# Fitting a minibinder to integration host factor subunit alpha

This site asks a binder to cover greasy side chains, satisfy an open strand edge and accommodate a rim of lysine and arginine, all at once. It belongs to integration host factor subunit alpha, part of a bacterial DNA-bending protein.

Target sequence: MTKADIASLVAEKGLTKKQAMEAVEATLETIKGALKKGEKIQLVGFGSFQVRAKRARRGRNPQTGSEIIITARKVLKFKPGKALQQAVNARKP

Starting binder: SLYRMKAEAEAKYDRETEEMKKELKKHGVDVEVEEDEDGYSEVTIDWPADASEDVLEMIAMYSLLNLLAEMTLAALNLMIAAANQ

Predicted starting complex, target first:
């Protein structure tokens, strides 16, 4: 799926294709910013995006026991489907 | 029918997300998708801290596509449940 495909879905909500594409691009830029800065994005009712940093460190190969370098990495964790189960279950408080 | 629409959406999103996951792996990005006990998808994306802007955009696109896919399928499930009431 491309940005244009996503923009077409957004345009069905009463936006022009141009407005929808601008919204998609702005959303992607926001997500990229959060990935760079390690920021949390909270979408109330839809879930959250949490970014954490892992520093470079010495580790061990678990199969050989040999020392290795574990380079610095970042981790994103999110649960995209949780918000809609809450909506389905809202009929029972 | 809503069931046909759901099946078509599932197949499309599964293909597209799997293709993106493979391309991300070529750039050192690991994606794990697990279902918890309640059936919710939990996505973990792990990438090099020095990833290029292009790689970060791919991660952002994958994340957005995954969120959109789950929203679409959940909306279809809600519509199916309402039709069965």
């Amino acid at each position: 799926m491309t940005k244009a495909d996503i923009a077409s879905l957004v345009a069905e909500k009463g936006l022009t294709k141009k407005q929808a594409m601008e919204a998609v691009e702005a959303t992607l830029e926001t997500i990229k910013g959060a990935l760079k800065k390690g920021e949390k994005i909270q979408l109330v009712g839809f879930g959250s995006f949490q970014v954490r940093a892992k520093r470079a460190r010495r580790g061990r190969n678990p199969q050989t026991g040999s020392e290795i370098i574990i380079t610095a990495r970042k981790v994103l964790k999110f649960k995209p489907g949780k918000a809609l189960q809450q909506a389905v279950n809202a009929r029972k408080p | 029918s809503l069931y046909r629409m759901k099946a078509e959406a599932e197949a499309k999103y599964d293909r597209e997300t799997e293709e993106m996951k493979k391309e991300l792996k070529k750039h050192g990005v690991d994606v794990e998708v697990e279902e918890d006990e309640d059936g919710y998808s939990e996505v973990t994306i792990d990438w090099p801290a020095d990833a290029s802007e292009d790689v970060l955009e791919m991660i952002a696109m994958y994340s957005l596509l995954n969120l959109l896919a789950e929203m679409t399928l959940a909306a279809l499930n809600l519509m199916i449940a309402a039709a069965n009431q």

The binder pairs its second strand with the target's strand edge and lays its second helix across the hydrophobic surface. All structures and binding effects here are computed, and experiments might show otherwise. Each mutant is built on, and compared with, the best design so far, the incumbent.

## 1. Methionine in place of Leu78

Leu78, late in the binder's second helix, rests on target Val88. The mutant is predicted to bind about as tightly as the incumbent, which stays. Methionine only grazes target Ala87, suggesting that this peripheral packing contributes little.

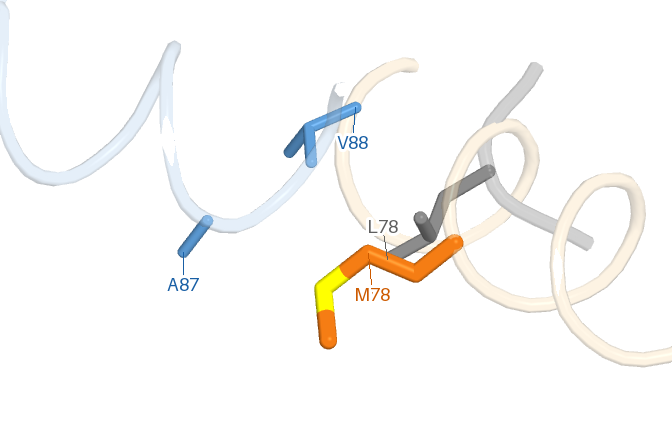
Methionine (orange) in place of Leu78 (gray), beside target Ala87 and Val88 (blue). In every panel, a dashed line is a polar contact in that particular model; the text goes by what most predictions agree on, which may be fewer bonds.

## 2. Glutamine in place of Trp47

Trp47, on the second strand, lies against target Leu35, Val51, Lys74, Val75 and Leu76, and pairs its backbone with Lys74. Predicted affinity declines steeply, and tryptophan stays. No reliable pose emerges, but a smaller, polar amide probably covers this hydrophobic patch poorly.

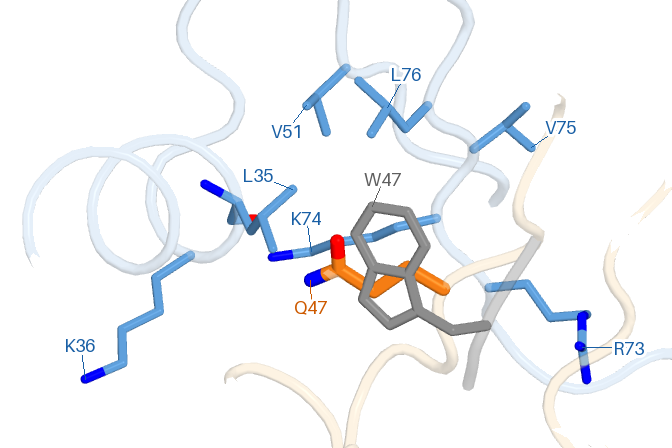
Glutamine in place of Trp47, overlaid on the earlier pose near target Leu35, Val51 and Leu76.

## 3. Leucine in place of Tyr40, tryptophan in place of Pro48

At opposite ends of the second strand, Tyr40 touches target Lys82 and Gln85, and Pro48 touches target Arg73. The modelled interaction is preserved, and neither change is adopted. Leucine keeps the tyrosine's partners and adds target Pro80, while tryptophan merely brushes the surface, apparently burying little of its ring.

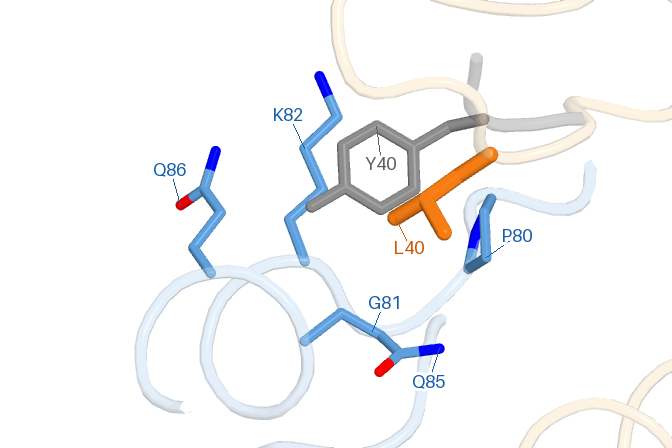
Leucine in place of Tyr40, with target Pro80, Lys82 and Gln85.

## 4. Lysine in place of Tyr40, glutamine in place of Glu57

Tyr40 lies on target Lys82 and Gln85, while Glu57, on the second helix, forms salt bridges with target Lys3 and Lys32. The interface is expected to become neither stronger nor weaker, so the incumbent stands. Lys40 makes scant contact, and Gln57 hydrogen-bonds to target Lys32, perhaps compensating for the missing charge.

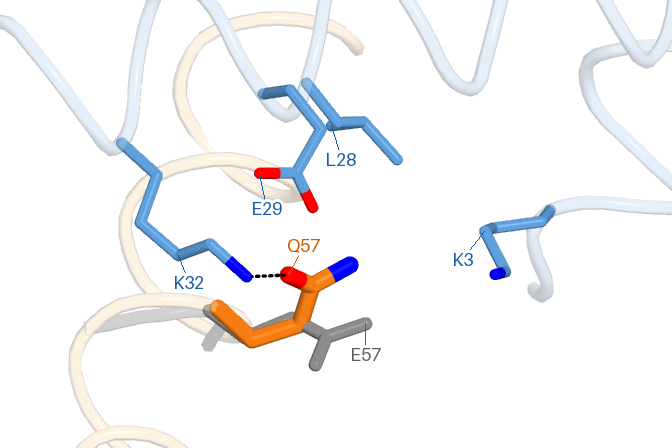
Glutamine in place of Glu57, with target Lys3 and Lys32.

## 5. Aspartate in place of Glu16, tyrosine in place of Asp46

Glu16, on the first helix, hydrogen-bonds to the backbone of target Met1. Asp46, on the second strand, forms salt bridges with target Lys54 and Arg73. The prediction is worse binding, and both changes are dropped. Losing an acid between basic residues is a plausible cause, though there is no trustworthy pose and neither change is isolated.

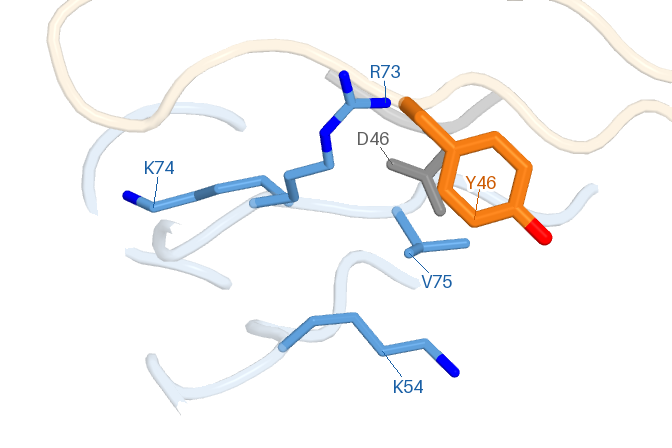
Tyrosine in place of Asp46, with target Lys54 and Arg73.

## 6. Glutamate in place of Ala75

Ala75, on the second helix, has no consistent target contact. This mutant is predicted to bind more tightly and becomes the incumbent. Glutamate reaches target Leu84 and Val88, and the binder's first helix meets target Leu9. The benefit may come from side-chain length or a small shift in docking, since no salt bridge appears for Glu75 in this pose.

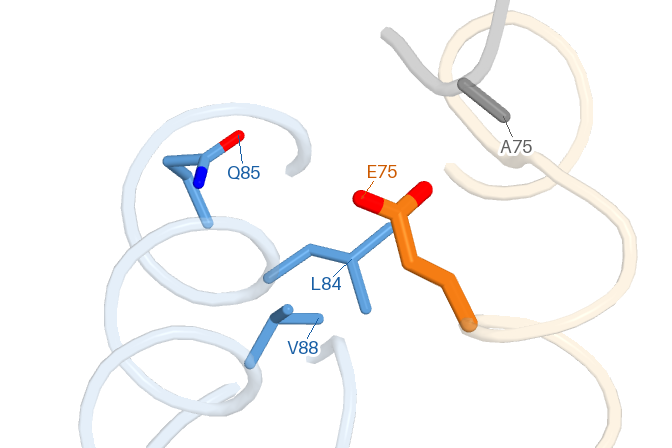
Glutamate in place of Ala75 near target Leu84 and Val88, with the old binder overlaid on the new pose.

## 7. Changes at 28, 42, 43 and 46

Tyrosines go in place of Gly28 and Glu42, leucine in place of Val43 and arginine in place of Asp46. The loop glycine's backbone hydrogen-bonds to target Arg73; along the strand, Glu42 touches target Lys77 and Lys79, Val43 pairs with target Phe78, and Asp46 bridges target Lys54 and Arg73.

Computed affinity declines, so the incumbent stays. The loop's hydrogen bond, the backbone pairing at 43 and the salt bridges at 46 disappear. Arginine among positive charges looks unfavorable, but any of these losses could contribute.

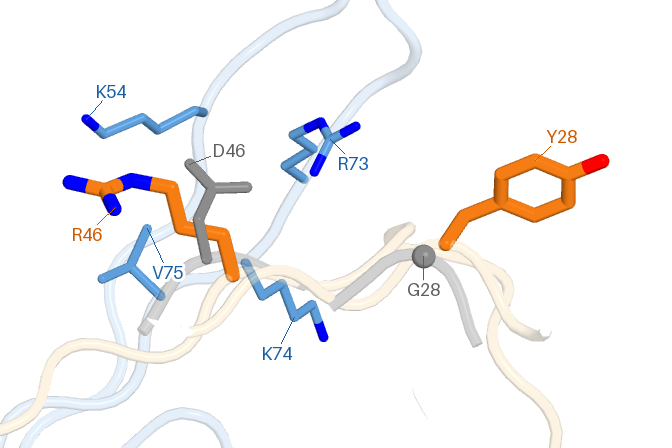
Arginine in place of Asp46 and tyrosine in place of Gly28, with target Lys54 and Arg73.

## 8. Leucine in place of Glu16, phenylalanine in place of Trp47

Glu16 touches target Met1, and Trp47 covers the patch around target Leu35. The modelled interaction is strengthened, and both changes carry forward. Leucine spans target Met1 and Leu9, a sensible hydrophobic match. Phenylalanine covers less than tryptophan but retains target Leu35 and the backbone pairing with Lys74. A smaller ring seems sufficient, although either change could supply the gain.

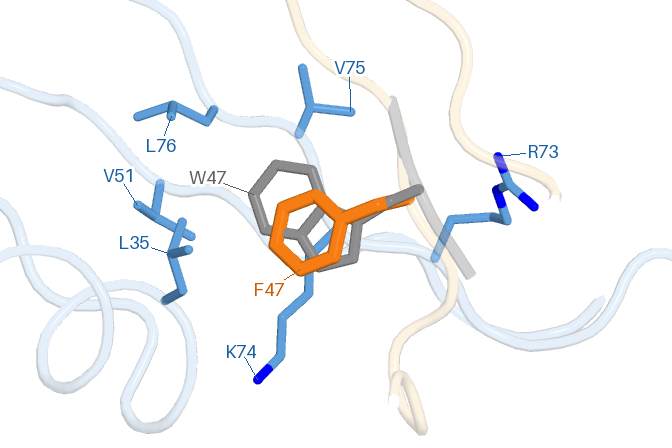
Phenylalanine in place of Trp47, with target Leu35, Val51 and Lys74.

## 9. Aspartate in place of Leu65, asparagine in place of Glu75

These second-helix residues touch target Met1 and Leu84, respectively. The interface is expected to weaken, and the incumbent remains. Asp65 still meets target Met1, whereas Asn75 loses its partner and only skims target Lys13. Charge against a greasy neighbor, shorter reach and two poorer helix formers may all cost something.

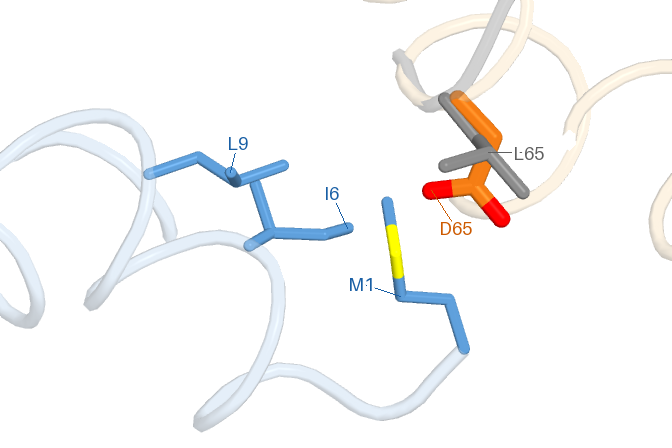
Aspartate in place of Leu65, with target Met1, Ile6 and Leu9.

## 10. Methionine in place of Lys12

Lys12, on the first helix, forms a salt bridge with target Glu12. The prediction is essentially no change, so lysine stays. Methionine settles on target Leu9, apparently exchanging an ion pair for hydrophobic contact of similar worth.

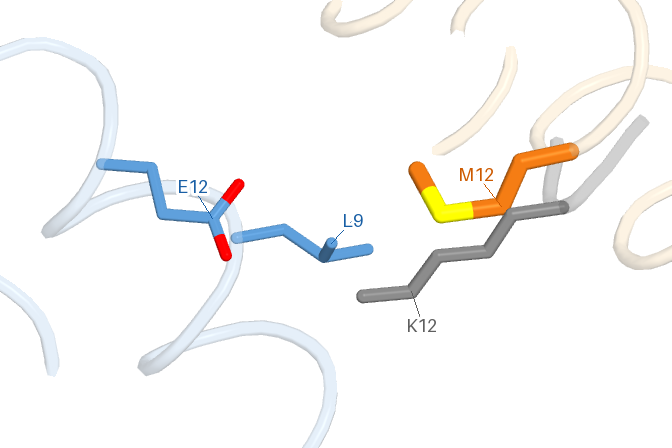
Methionine in place of Lys12, with target Leu9 and Glu12.

## 11. Changes at 46, 59, 64 and 68

Leucine goes in place of Asp46, valines in place of Ile59 and Leu64, and phenylalanine in place of Leu68. Asp46 bridges target Lys54 and Arg73. On the second helix, Ile59 touches target Leu35, Leu64 sits among target Ile6, Val24, Thr27 and Leu28, and Leu68 meets target Val10 and Lys13.

The mutant is predicted to bind less tightly and is set aside. The salt bridges vanish, and Val64 loses target Ile6 and Val24. Phe68 reaches target Ala23, Val24 and Thr27, seemingly without making up the difference.

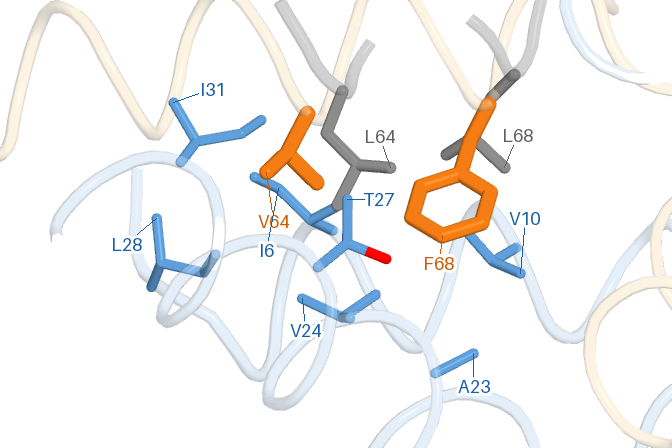
Phenylalanine in place of Leu68 and valine in place of Leu64, with target Ile6, Val10, Val24 and Thr27.

## 12. Changes at 43, 53, 63 and 66

Tyrosines go in place of Val43 and Ser63, tryptophan in place of Glu53 and isoleucine in place of Asn66. Val43 on the strand and Ser63 and Asn66 on the second helix surround target Phe78, while Glu53 bridges target Lys32 and Lys36.

Computed affinity is level with the incumbent, which stays. Tyr43 preserves the backbone pairing, Tyr63 adds target Ile31 and Leu43, and Ile66 adds target Pro80. Trp53 lies against the lysines, so extra packing may offset lost salt bridges.

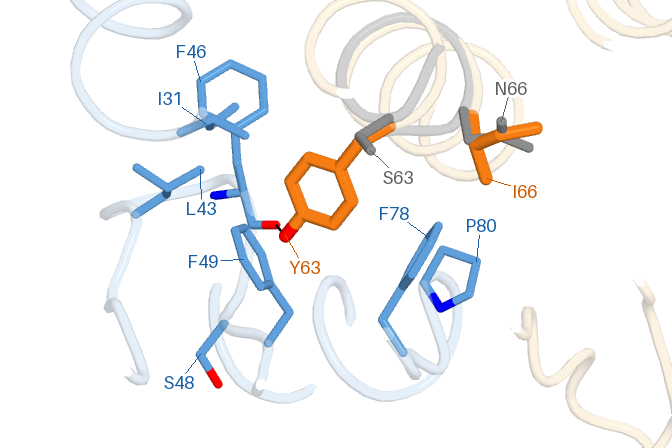
Tyrosine in place of Ser63 and isoleucine in place of Asn66, with target Ile31, Phe49 and Phe78.

## 13. Changes at 43, 46, 47 and 60

Glutamates go in place of Val43 and Phe47, tyrosine in place of Asp46 and leucine in place of Ala60. Val43 covers target Phe78 and Pro80, Asp46 bridges target Lys54 and Arg73, Phe47 touches target Leu35, and helical Ala60 faces target Leu28 and Ile31.

The modelled interaction is greatly weakened, and nothing carries forward. Without a dependable pose, we can only suspect buried charges, lost salt bridges and crowding at position 60.

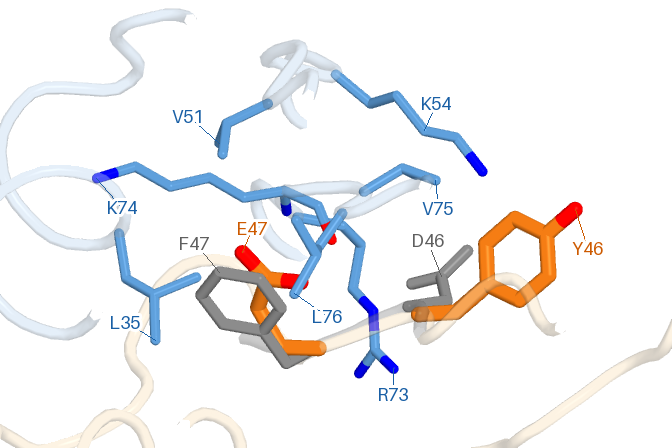
Tyrosine in place of Asp46 and glutamate in place of Phe47, overlaid on the earlier pose near target Leu35, Lys54 and Arg73.

## 14. Changes at 13, 36, 66 and 73

Phenylalanine goes in place of Tyr13, arginine in place of Asp36, alanine in place of Asn66 and isoleucine in place of Leu73. Tyr13, on the first helix, touches target Leu9; Asp36, on the first strand, bridges target Lys79 and Lys82. Asn66 meets target Phe78, and Leu73, further along the second helix, touches target Lys13 and Gly14.

The interface is expected to strengthen, making this the incumbent. Ala66 keeps its partner, but the other new side chains make little or no contact. Binder Asp38 gains a salt bridge to target Lys79, and binder Met61 and Met71 gain packing. These contacts do not clearly explain the improvement.

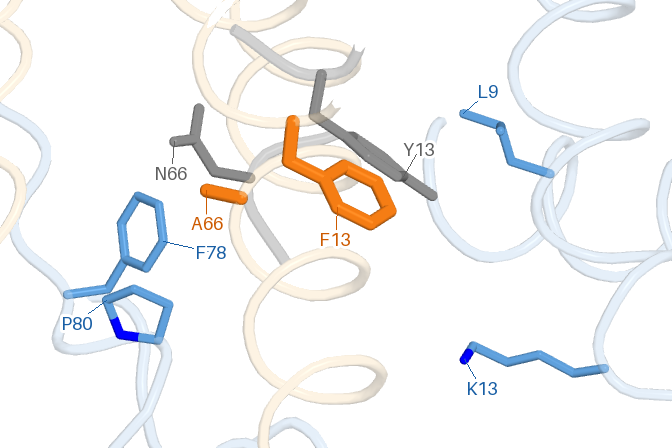
Alanine in place of Asn66 and phenylalanine in place of Tyr13, with target Leu9 and Phe78.

## 15. Changes at 45, 56, 66 and 67

Phenylalanines go in place of Ile45 and Leu67, glutamine in place of Leu56 and isoleucine in place of Ala66. Ile45 pairs with target Leu76 along the strand. On the second helix, Leu56 touches target Leu35 and Lys36, Ala66 meets target Phe78, and Leu67 nestles among target Phe46, Phe49, Phe78 and Pro80.

The prediction is much worse binding, so the incumbent stays. Phe45 and Ile66 keep their partners, but Gln56 scarcely engages and Phe67 meets only target Gly45 and Phe46. Disrupted hydrophobic packing is the likely cause.

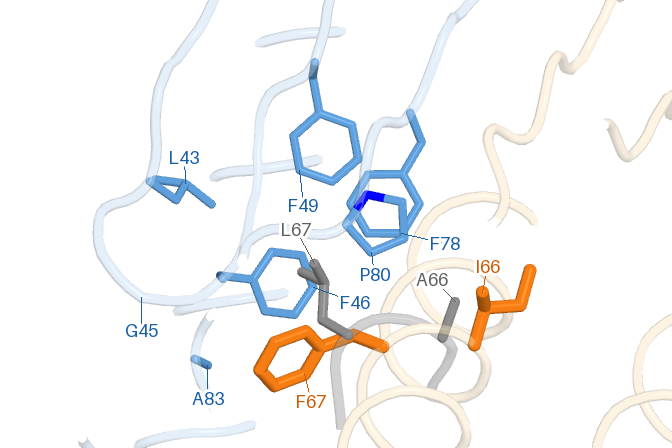
Phenylalanine in place of Leu67 and isoleucine in place of Ala66, with target Phe46, Phe49 and Phe78.

## 16. Changes at 46, 53, 70 and 78

Glutamate goes in place of Asp46, aspartate in place of Glu53, tryptophan in place of Glu70 and methionine in place of Leu78. Asp46 and Glu53 bridge the target's basic rim, helical Glu70 touches target Pro80 and Gly81, and Leu78 meets target Val88.

The mutant is predicted to bind about as tightly as the incumbent, which remains. Both exchanged acids keep their salt bridges, suggesting that charge matters more than length. Trp70 spreads from target Phe78 to Val88, while Met78 loses steady contact.

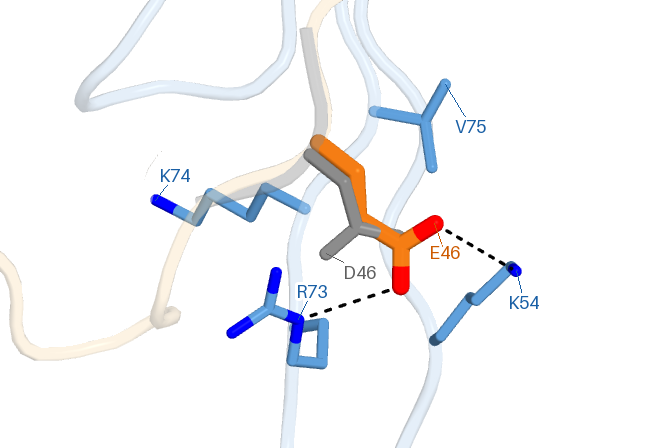
Glutamate in place of Asp46, with target Lys54 and Arg73.

## 17. Isoleucine in place of Ser63

Ser63 sits against target Phe49 and Phe78. Predicted affinity declines, and serine stays. Isoleucine gains target Ile31 and Leu76 but loses Phe49, and binder Leu67 loses target Phe46. Because tyrosine is tolerated here alongside other changes, branching near the helical backbone is a likelier problem than size.

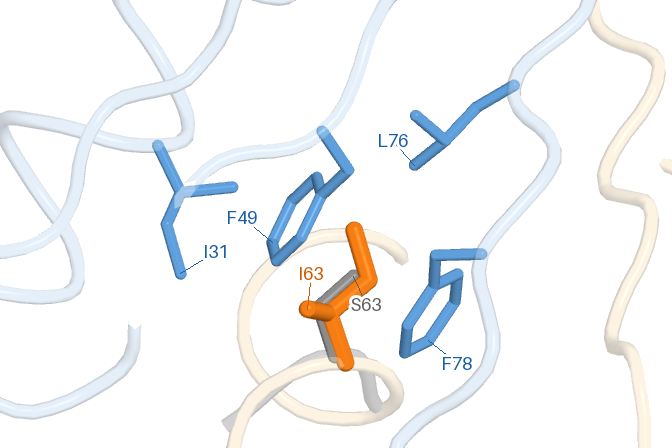
Isoleucine in place of Ser63, with target Ile31, Phe49, Leu76 and Phe78.

## What the target wants

Mutant 14 is the best design overall, with far better predicted binding than the start. It carries Phe13, Leu16, Arg36, Phe47, Ala66, Ile73 and Glu75.

Final binder: SLYRMKAEAEAKFDRLTEEMKKELKKHGVDVEVEEREDGYSEVTIDFPADASEDVLEMIAMYSLLALLAEMTIAELNLMIAAANQ

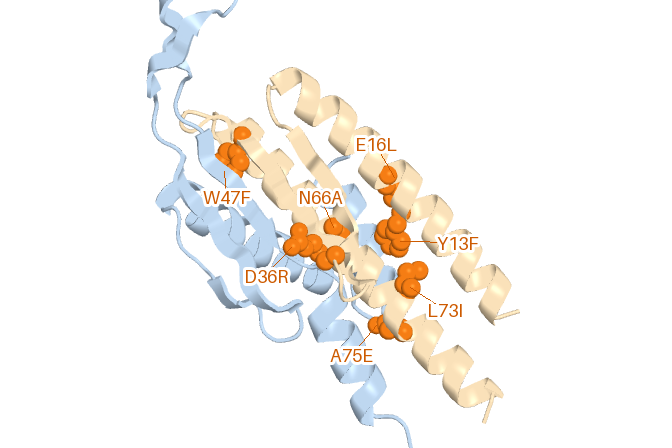
The final complex, with the target pale blue, the binder pale orange and side chains that differ from the start as orange spheres.

The predictions favor a binder strand whose positions 43, 45 and 47 pair with the backbone of target Phe78, Leu76 and Lys74. They prefer an aromatic ring at 47 and apparently an acid at 46, although 46 never changes alone.

Along the binder's second helix, they favor leucines at 56, 64, 65 and 67 and alanine at 60, again judging from combined changes. Glutamate at 75 helps by itself, and in the final model it forms a salt bridge with target Lys13. On the first helix, Leu16 suits target Met1, while binder positions 12, 40, 48, 57 and 78 look forgiving.

The predictions argue against polar side chains at 47, isoleucine at 63 and combinations that remove the acid at 46 or disturb the central leucines.